Scientist: The target is a VRR-NUC domain-containing protein from a marine sediment metagenome: MREADFQRQVVDLAKMLGWKVAWTWNSIHSPAGFPDLVLCRGHRLVHAELKMEKGKVTEPQAEWLMALASLPGEVYVWRPSCWKQIERVLSPYRNGGE

The starting antibody Fv is: VH: QVQLVQSGAEVKKPGSSVKVSCKASGGSFGSYVISWVRQAPGQGLEWMGWILTHLQVANYAQKFQGRVIITADESSNTAYMELNSLKSEDTAVYYCAKFKIDVVTITINAFEFYFDIWGQGTMVTVSS VL: DIVLTQTPLSLPVSLGDQASISCRSSQSLLDEGGNNPLHWYLQKPGQSPKLLIYKASERYSGVPDRFSGSGSGTDFTLKISRVEAEDLGVYFCSQSLEFAKITFGAGTKLELK

Predicted complex (target, then binder):
Amino acid sequence: MREADFQRQVVDLAKMLGWKVAWTWNSIHSPAGFPDLVLCRGHRLVHAELKMEKGKVTEPQAEWLMALASLPGEVYVWRPSCWKQIERVLSPYRNGGE
Amino acid sequence: QVQLVQSGAEVKKPGSSVKVSCKASGGSFGSYVISWVRQAPGQGLEWMGWILTHLQVANYAQKFQGRVIITADESSNTAYMELNSLKSEDTAVYYCAKFKIDVVTITINAFEFYFDIWGQGTMVTVSS
Amino acid sequence: DIVLTQTPLSLPVSLGDQASISCRSSQSLLDEGGNNPLHWYLQKPGQSPKLLIYKASERYSGVPDRFSGSGSGTDFTLKISRVEAEDLGVYFCSQSLEFAKITFGAGTKLELK
């Protein structure tokens, strides 16, 4: 699976579950290291960096993730193996708790 | 390889402030995370805070919130730690350190930080 | 805050001895990725700390293979298979599980008998 295929799957799932999704169309016009996805739904704001299983988070990416994690909202690094977690995070319903 | 060189020892009176510098040499720290850690004489290490030098975002340990200000000047490759309202228990060696962020999988705020490069330390003595 | 308790606080040795230092965390450090962000540093007299082991068991570049780290969850161990004079000093464990809440153990002084 290529990273573009993984991104499409995540974006499609998010849209199906009612999220508004933005992603980097052209990296030349984005700050170095800014996360691949911004997702919002209701009062939730999510930033996600997408990686293939062996891909590494670069220092500029880690700096952005760390800065965003210091603010209200949620920050993730997602890999294809995280699919069940991605589904849980994007689900409109909490995981069976109240 | 980058080296972190700190400003010299200081003797301060209670109630005053100190500002310690940490200059990167042999490279730039523009995308580095710089942390400050102190060690009172004969005691252990205490984390004070960090700064994202490129983004200019700082965070502080709860103990130091309101007394410490961490800044960075990208153009001079220098980070600063200012500690206000000094007390005798603030007598310590103050270290700057660069740390690596090793991100594997995050749900929220699950970053792995370790300090791979340390400055030589700056002794700050607070006495009357 | 996550408290790290090191034992022993002082470890007298002879050169050539095997040494073992414990670090116990007040809560599990095992993250969702199966890693433990528990790190070991050595501070020699008059020097700044130096990284030895990161993520519980990974030796940092240039660290001799007589140093090994192990453990998971709450209990971690640093072992030195054969102590050399350059290994004397204070060993600290540190955890970085939670963002912006880094803590250190009180240290273990490795010293000659």

Where do they meet?

Colleague: Mainly along the target helix around Met66 and the neighboring strand, Glu74 to Val77. H: and L: mark the antibody's heavy and light chains, each numbered sequentially; unprefixed residues are the target's. All structures and binding outcomes here are computer predictions, not measurements.

Scientist: What does H:isoleucine 106 to alanine do? That CDR-H3 residue rests on Val77.

Colleague: It is predicted to be neutral, so the starting design remains our template, the best so far. Alanine meets Cys82 and Gln85 instead, with a backbone hydrogen bond to Gln85, perhaps offsetting the loss.

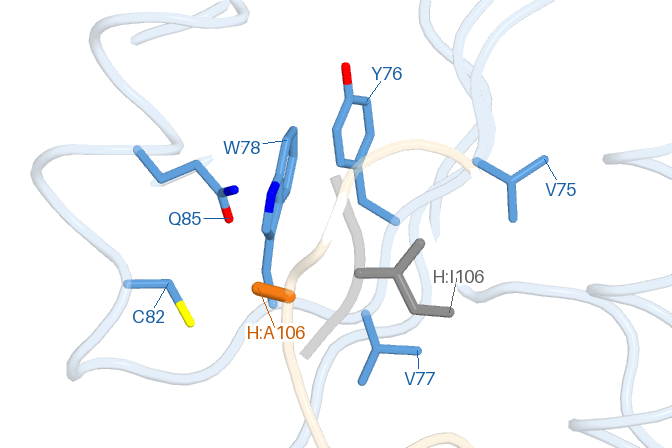
H:isoleucine 106 to alanine near Val77, Cys82 and Gln85, with old side chains gray, new ones orange and target residues blue. Here and below, any dashes link polar atoms that lie close in one sampled model; the text follows the consensus of the predictions, so the two can differ.

Scientist: What about H:asparagine 109 to valine, L:leucine 97 to tyrosine and L:alanine 100 to leucine? None has a steady target contact.

Colleague: This variant is predicted to be beneficial and becomes the template. H:Val109 lies against Val75 and Tyr76, L:Leu100 reaches Ser70, and L:Tyr97 makes no lasting contact. H:Leu55 gains a backbone hydrogen bond to Glu63. Added nonpolar packing probably helps, though the credit can't be divided.

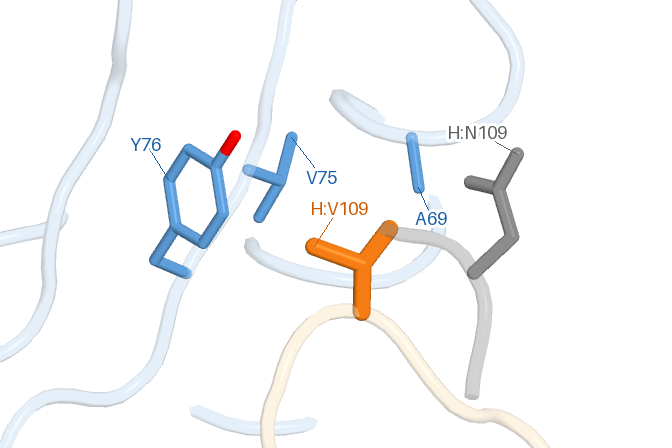
H:asparagine 109 to valine beside Ala69, Val75 and Tyr76.

Scientist: And H:leucine 52 to isoleucine, H:threonine 107 to glycine and H:isoleucine 108 to arginine?

Colleague: H:Leu52 covers Glu63, Met66 and Ala67; H:Thr107 grazes Val77, and H:Ile108 brushes Tyr76 and Gln85. The prediction is beneficial, so all three carry forward. H:Ile52 keeps the same partners, H:Gly107 bonds backbone to backbone with Val77, and H:Arg108 leans on Tyr76 and forms a salt bridge with Glu98. H:Trp50 reaches Ser70, while H:Leu55 loses its hydrogen bond. Glycine may let the loop approach the strand.

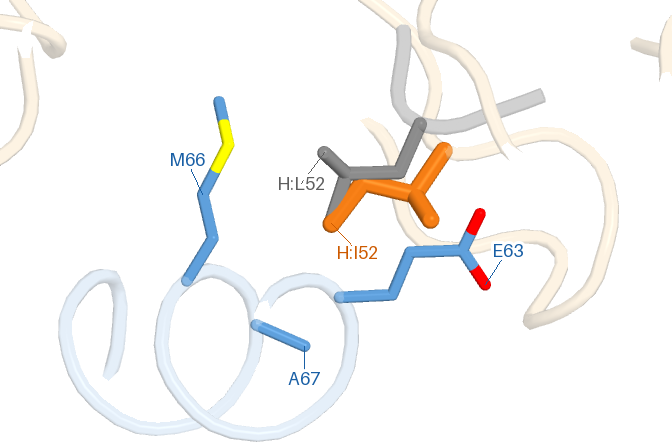
H:leucine 52 to isoleucine beside Glu63, Met66 and Ala67.

Scientist: Suppose we combine H:isoleucine 101 to valine with H:glycine 107 to tyrosine?

Colleague: H:Ile101 spans Ala62, Glu63 and Met66, and H:Gly107 has that bond to Val77. The pair is predicted to be deleterious. Valine retains only Met66, tyrosine trades the bond for contact with Tyr76 and Gln85, and H:Leu55 leaves Glu63. Either shorter reach or lost backbone pairing could be responsible.

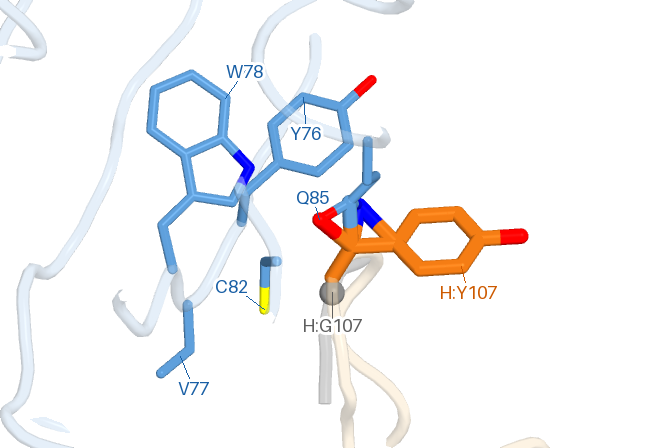
H:glycine 107 to tyrosine near Tyr76, Val77 and Gln85.

Scientist: How about H:serine 31 to valine, where serine touches Glu59, with H:glycine 107 to aspartate?

Colleague: That comes out deleterious in the prediction. H:Val31 meets Glu63, while H:Asp107 contacts Gln85 and forms a salt bridge with Arg88. But the backbone bonds to Val77 and from H:Val109 to Val75 both disappear, suggesting that strand pairing matters more than the added charge pair.

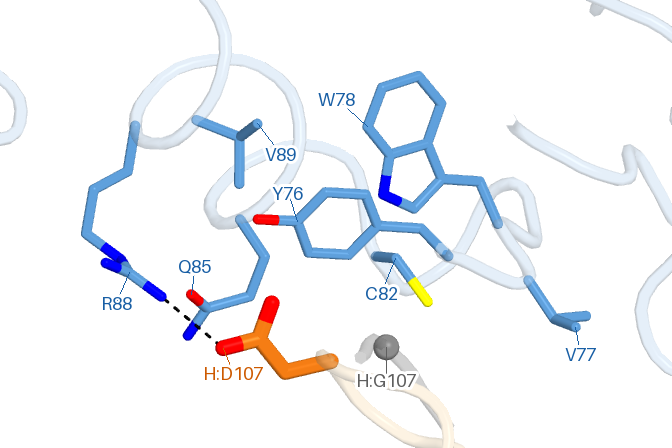
H:glycine 107 to aspartate near Val77, Gln85 and Arg88.

Scientist: In CDR-H1, H:Val33 only skims Met66. What of H:valine 33 to threonine?

Colleague: It is predicted to be beneficial and joins the template. The similarly shaped but more polar threonine has no steady target contact, and H:Thr105 slips off Val77. The contacts don't explain the gain.

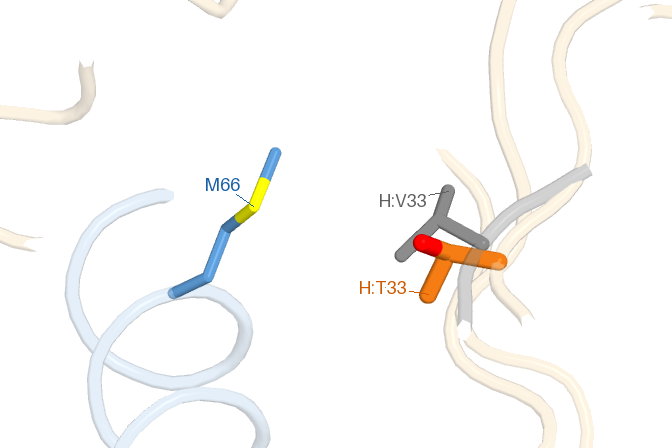
H:valine 33 to threonine near Met66.

Scientist: Take H:isoleucine 101 to leucine, H:phenylalanine 113 to tyrosine and L:leucine 100 to tryptophan. What happens?

Colleague: Beforehand, H:Ile101 covers Ala62, Glu63 and Met66, H:Phe113 touches Met66, and L:Leu100 touches Ser70. The predicted effect is strongly deleterious. Both heavy-chain positions keep their partners, but L:Trp100 loses Ser70. That seems little for such a drop; altered shape or an added hydroxyl around Met66 might contribute.

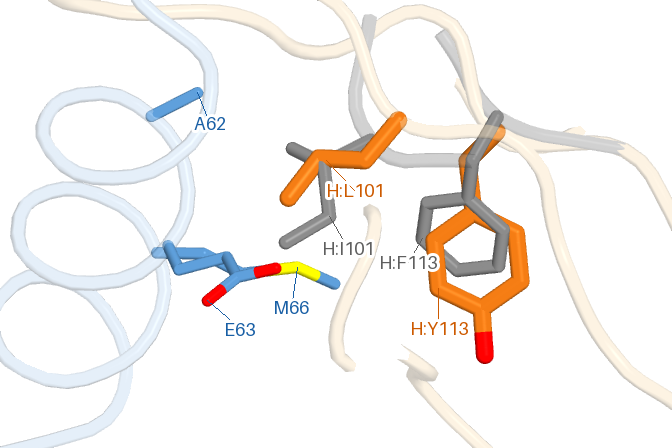
H:isoleucine 101 to leucine and H:phenylalanine 113 to tyrosine around Ala62, Glu63 and Met66.

Scientist: And H:glutamine 56 to glycine, at a CDR-H2 position with no stable target contact?

Colleague: Predicted to be neutral, leaving the template unchanged. Glycine makes no contact either. Elsewhere, H:Val103 gains the target's Val57, H:Thr105 swaps Val57 for Val77 and loses its Arg79 hydrogen bonds, and H:Arg108 nears the like-charged Arg94. These shifts apparently balance.

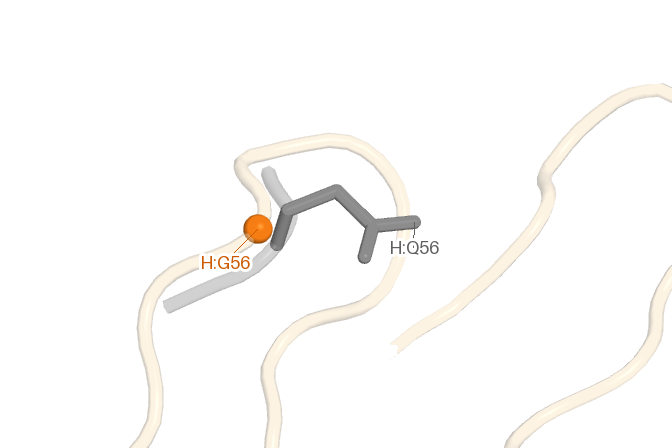
H:glutamine 56 to glycine, with no target residue close enough to show.

Scientist: Nearby, what about H:threonine 53 to isoleucine with H:histidine 54 to serine?

Colleague: H:Thr53 has no steady contact, while H:His54 lies against Glu63 and hydrogen-bonds to it. The pair is predicted to be beneficial, and both are kept. H:Ser54 preserves the bond with less bulk, and H:Ile53 stays off the target. A compact donor may suit this glutamate, though isoleucine could also help indirectly.

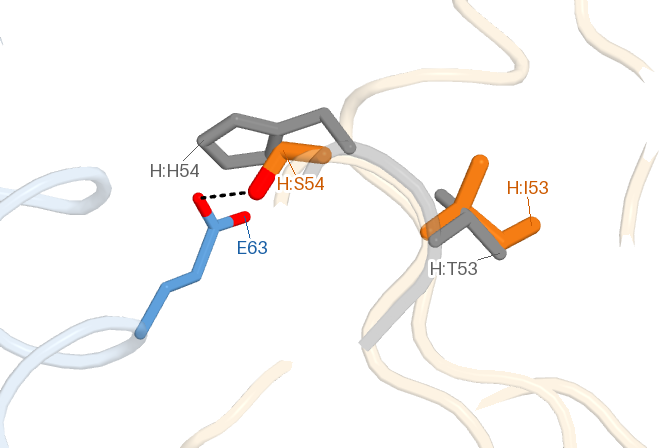
H:histidine 54 to serine and H:threonine 53 to isoleucine near Glu63.

Scientist: What follows from H:phenylalanine 111 to leucine plus L:lysine 101 to alanine?

Colleague: H:Phe111 sits across Leu65, Met66 and Ala69; L:Lys101 has no regular partner on the target. Predictions make this strongly deleterious. Leucine holds only Met66, and alanine makes no contact. H:Ile101 loses Ala62 and Glu63, and H:Thr105 loses one Arg79 bond, although L:Glu32 bonds to Gln85. Leucine probably underfills the ring's hydrophobic patch.

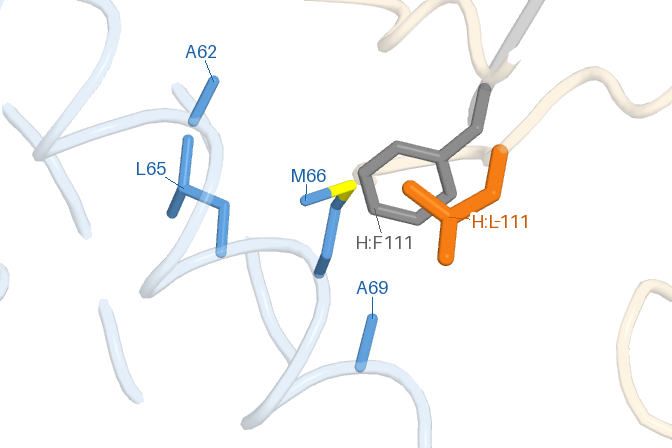
H:phenylalanine 111 to leucine beside Leu65, Met66 and Ala69.

Scientist: And H:alanine 110 to valine with H:phenylalanine 113 to valine? Only the phenylalanine has a steady contact, with Met66.

Colleague: The variant is predicted to be deleterious. H:Val113 still reaches Met66, and H:Val110 adds no contact. H:Val109 gains Val77 but loses Leu65, and H:Leu55 leaves Glu63. Removing the ring may loosen packing around the helix.

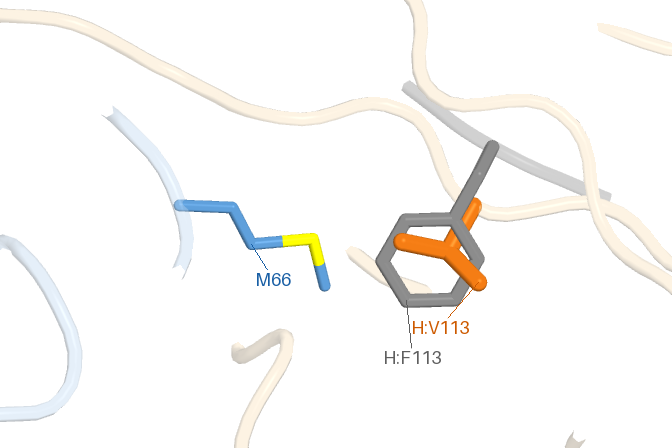
H:phenylalanine 113 to valine beside Met66.

Scientist: How do H:phenylalanine 99 to leucine and H:threonine 105 to serine fare?

Colleague: H:Phe99 presses on Met66; H:Thr105 touches Val57 and hydrogen-bonds to Arg79. Together they are predicted to be strongly deleterious. Leucine keeps Met66, and serine keeps the bonds but loses Val57. H:Phe113 also leaves Met66, and H:Val57 leaves Ala67, so the ring at H:99 may support its neighbors.

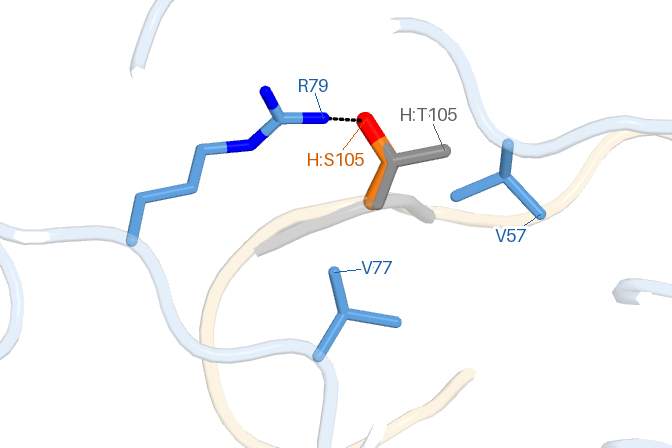
H:threonine 105 to serine near Val57, Val77 and Arg79.

Scientist: Consider H:serine 54 to lysine, H:arginine 108 to alanine and H:valine 109 to arginine.

Colleague: H:Ser54 bonds to Glu63, and H:Arg108 rests on Tyr76 near Arg94. H:Val109 nestles among Leu65, Val75 and Tyr76, pairing its backbone with Val75. The prediction is strongly deleterious, with no reliable pose to read contacts from. A long, charged arginine in valine's hydrophobic spot is one plausible cause.

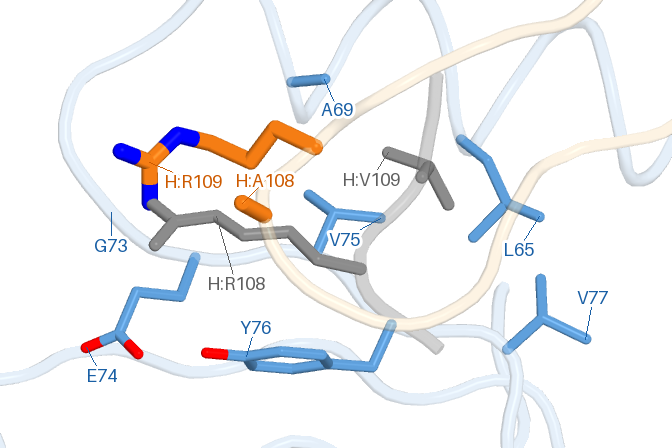
H:valine 109 to arginine and H:arginine 108 to alanine near Leu65, Val75 and Tyr76.

Scientist: What about H:isoleucine 101 to serine, L:phenylalanine 99 to tryptophan and L:leucine 100 to isoleucine?

Colleague: H:Ile101 lies along Ala62, Glu63 and Met66. In CDR-L3, L:Phe99 covers Met66, Ala69 and Ser70, and L:Leu100 meets Ser70. This set is predicted to be strongly deleterious, and its placement is uncertain. Serine removes nonpolar surface, while tryptophan may crowd the helix.

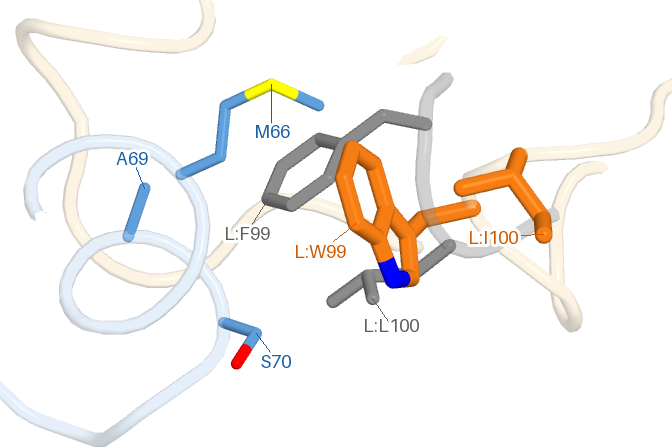
L:phenylalanine 99 to tryptophan and L:leucine 100 to isoleucine near Met66, Ala69 and Ser70.

Scientist: And H:threonine 105 to proline with H:isoleucine 106 to alanine?

Colleague: H:Thr105 touches Val57 and bonds to Arg79 through backbone and side chain; H:Ile106 now rests on Cys82. The pair is predicted to be beneficial and enters the template. Proline retains just the backbone bond, alanine lightly brushes Val77, Arg79 and Cys82, and H:Val103 gains Leu65. The alanine mutation was neutral in the starting design, so proline stiffening the loop is plausible, but the background differs.

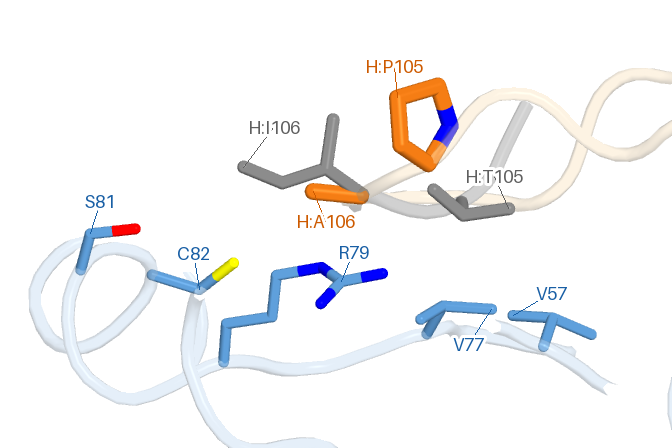
H:threonine 105 to proline and H:isoleucine 106 to alanine near Val77, Arg79 and Cys82.

Scientist: What comes of H:phenylalanine 99 to glycine, H:valine 109 to tyrosine and H:phenylalanine 111 to arginine?

Colleague: Both rings contact Met66, with H:Phe111 also on Leu65 and Ala69, while H:Val109 holds Leu65, Val75 and Tyr76. The predicted result is strongly deleterious, without a trustworthy pose. A cavity, extra bulk and a buried charge could each disrupt this hydrophobic cluster.

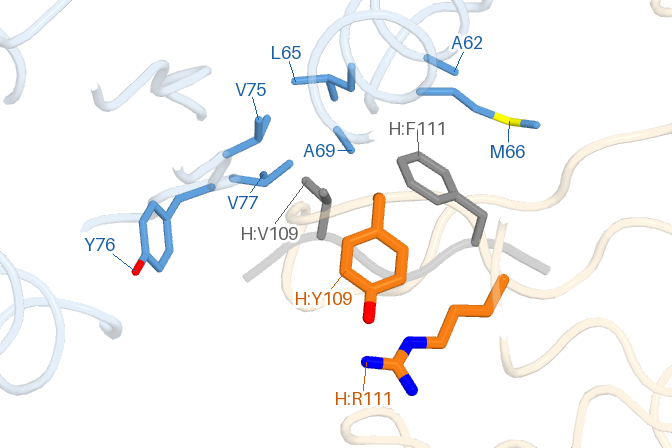
H:valine 109 to tyrosine and H:phenylalanine 111 to arginine, overlaid on the earlier design's pose near Leu65, Met66 and Val75.

Scientist: And H:phenylalanine 111 to asparagine alone, taking the ring off Leu65, Met66 and Ala69?

Colleague: That is predicted to be strongly deleterious, and no dependable pose emerges. Here the effect belongs to one position. A small polar amide presumably cannot cover that nonpolar surface, consistent with the leucine and arginine variants.

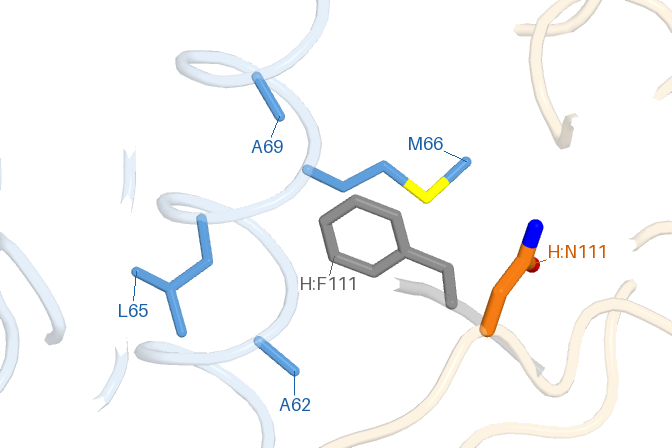
H:phenylalanine 111 to asparagine, overlaid on the earlier design's pose near Leu65, Met66 and Ala69.

Scientist: Which design is best overall?

Colleague: The template that gained H:Pro105 and H:Ala106. It is predicted to bind far better than the start, with a confidently modelled interface: VH: QVQLVQSGAEVKKPGSSVKVSCKASGGSFGSYTISWVRQAPGQGLEWMGWIIISLQVANYAQKFQGRVIITADESSNTAYMELNSLKSEDTAVYYCAKFKIDVVPAGRVAFEFYFDIWGQGTMVTVSS VL: DIVLTQTPLSLPVSLGDQASISCRSSQSLLDEGGNNPLHWYLQKPGQSPKLLIYKASERYSGVPDRFSGSGSGTDFTLKISRVEAEDLGVYFCSQSYEFLKITFGAGTKLELK

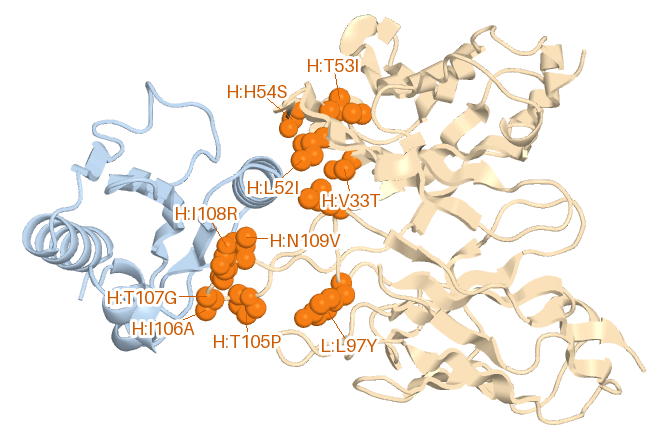
The final complex, with the target pale blue, the binder pale orange and side chains that differ from the start as orange spheres.

Scientist: So what does this target want from a binder?

Colleague: The predictions favor a hydrophobic cradle around Met66: aromatic H:Trp50, H:Phe99, H:Phe111, H:Phe113 and L:Phe99, with isoleucines at H:52 and H:101. The evidence is clearest for H:Phe111. They also favor CDR-H3 backbone pairing with Val75 and Val77, using glycine at H:107 and a compact valine at H:109. Around the edge, the best design has H:Pro105 bonding to Arg79, H:Arg108 on Tyr76, a small donor at H:54 for Glu63, and L:Leu100 on Ser70.

Most mutations came in groups, so individual preferences are tentative. Still, the predictions argue against shrinking or enlarging the cradle's side chains, putting polar or charged groups against Leu65 and Met66, and trading backbone pairing for peripheral contacts.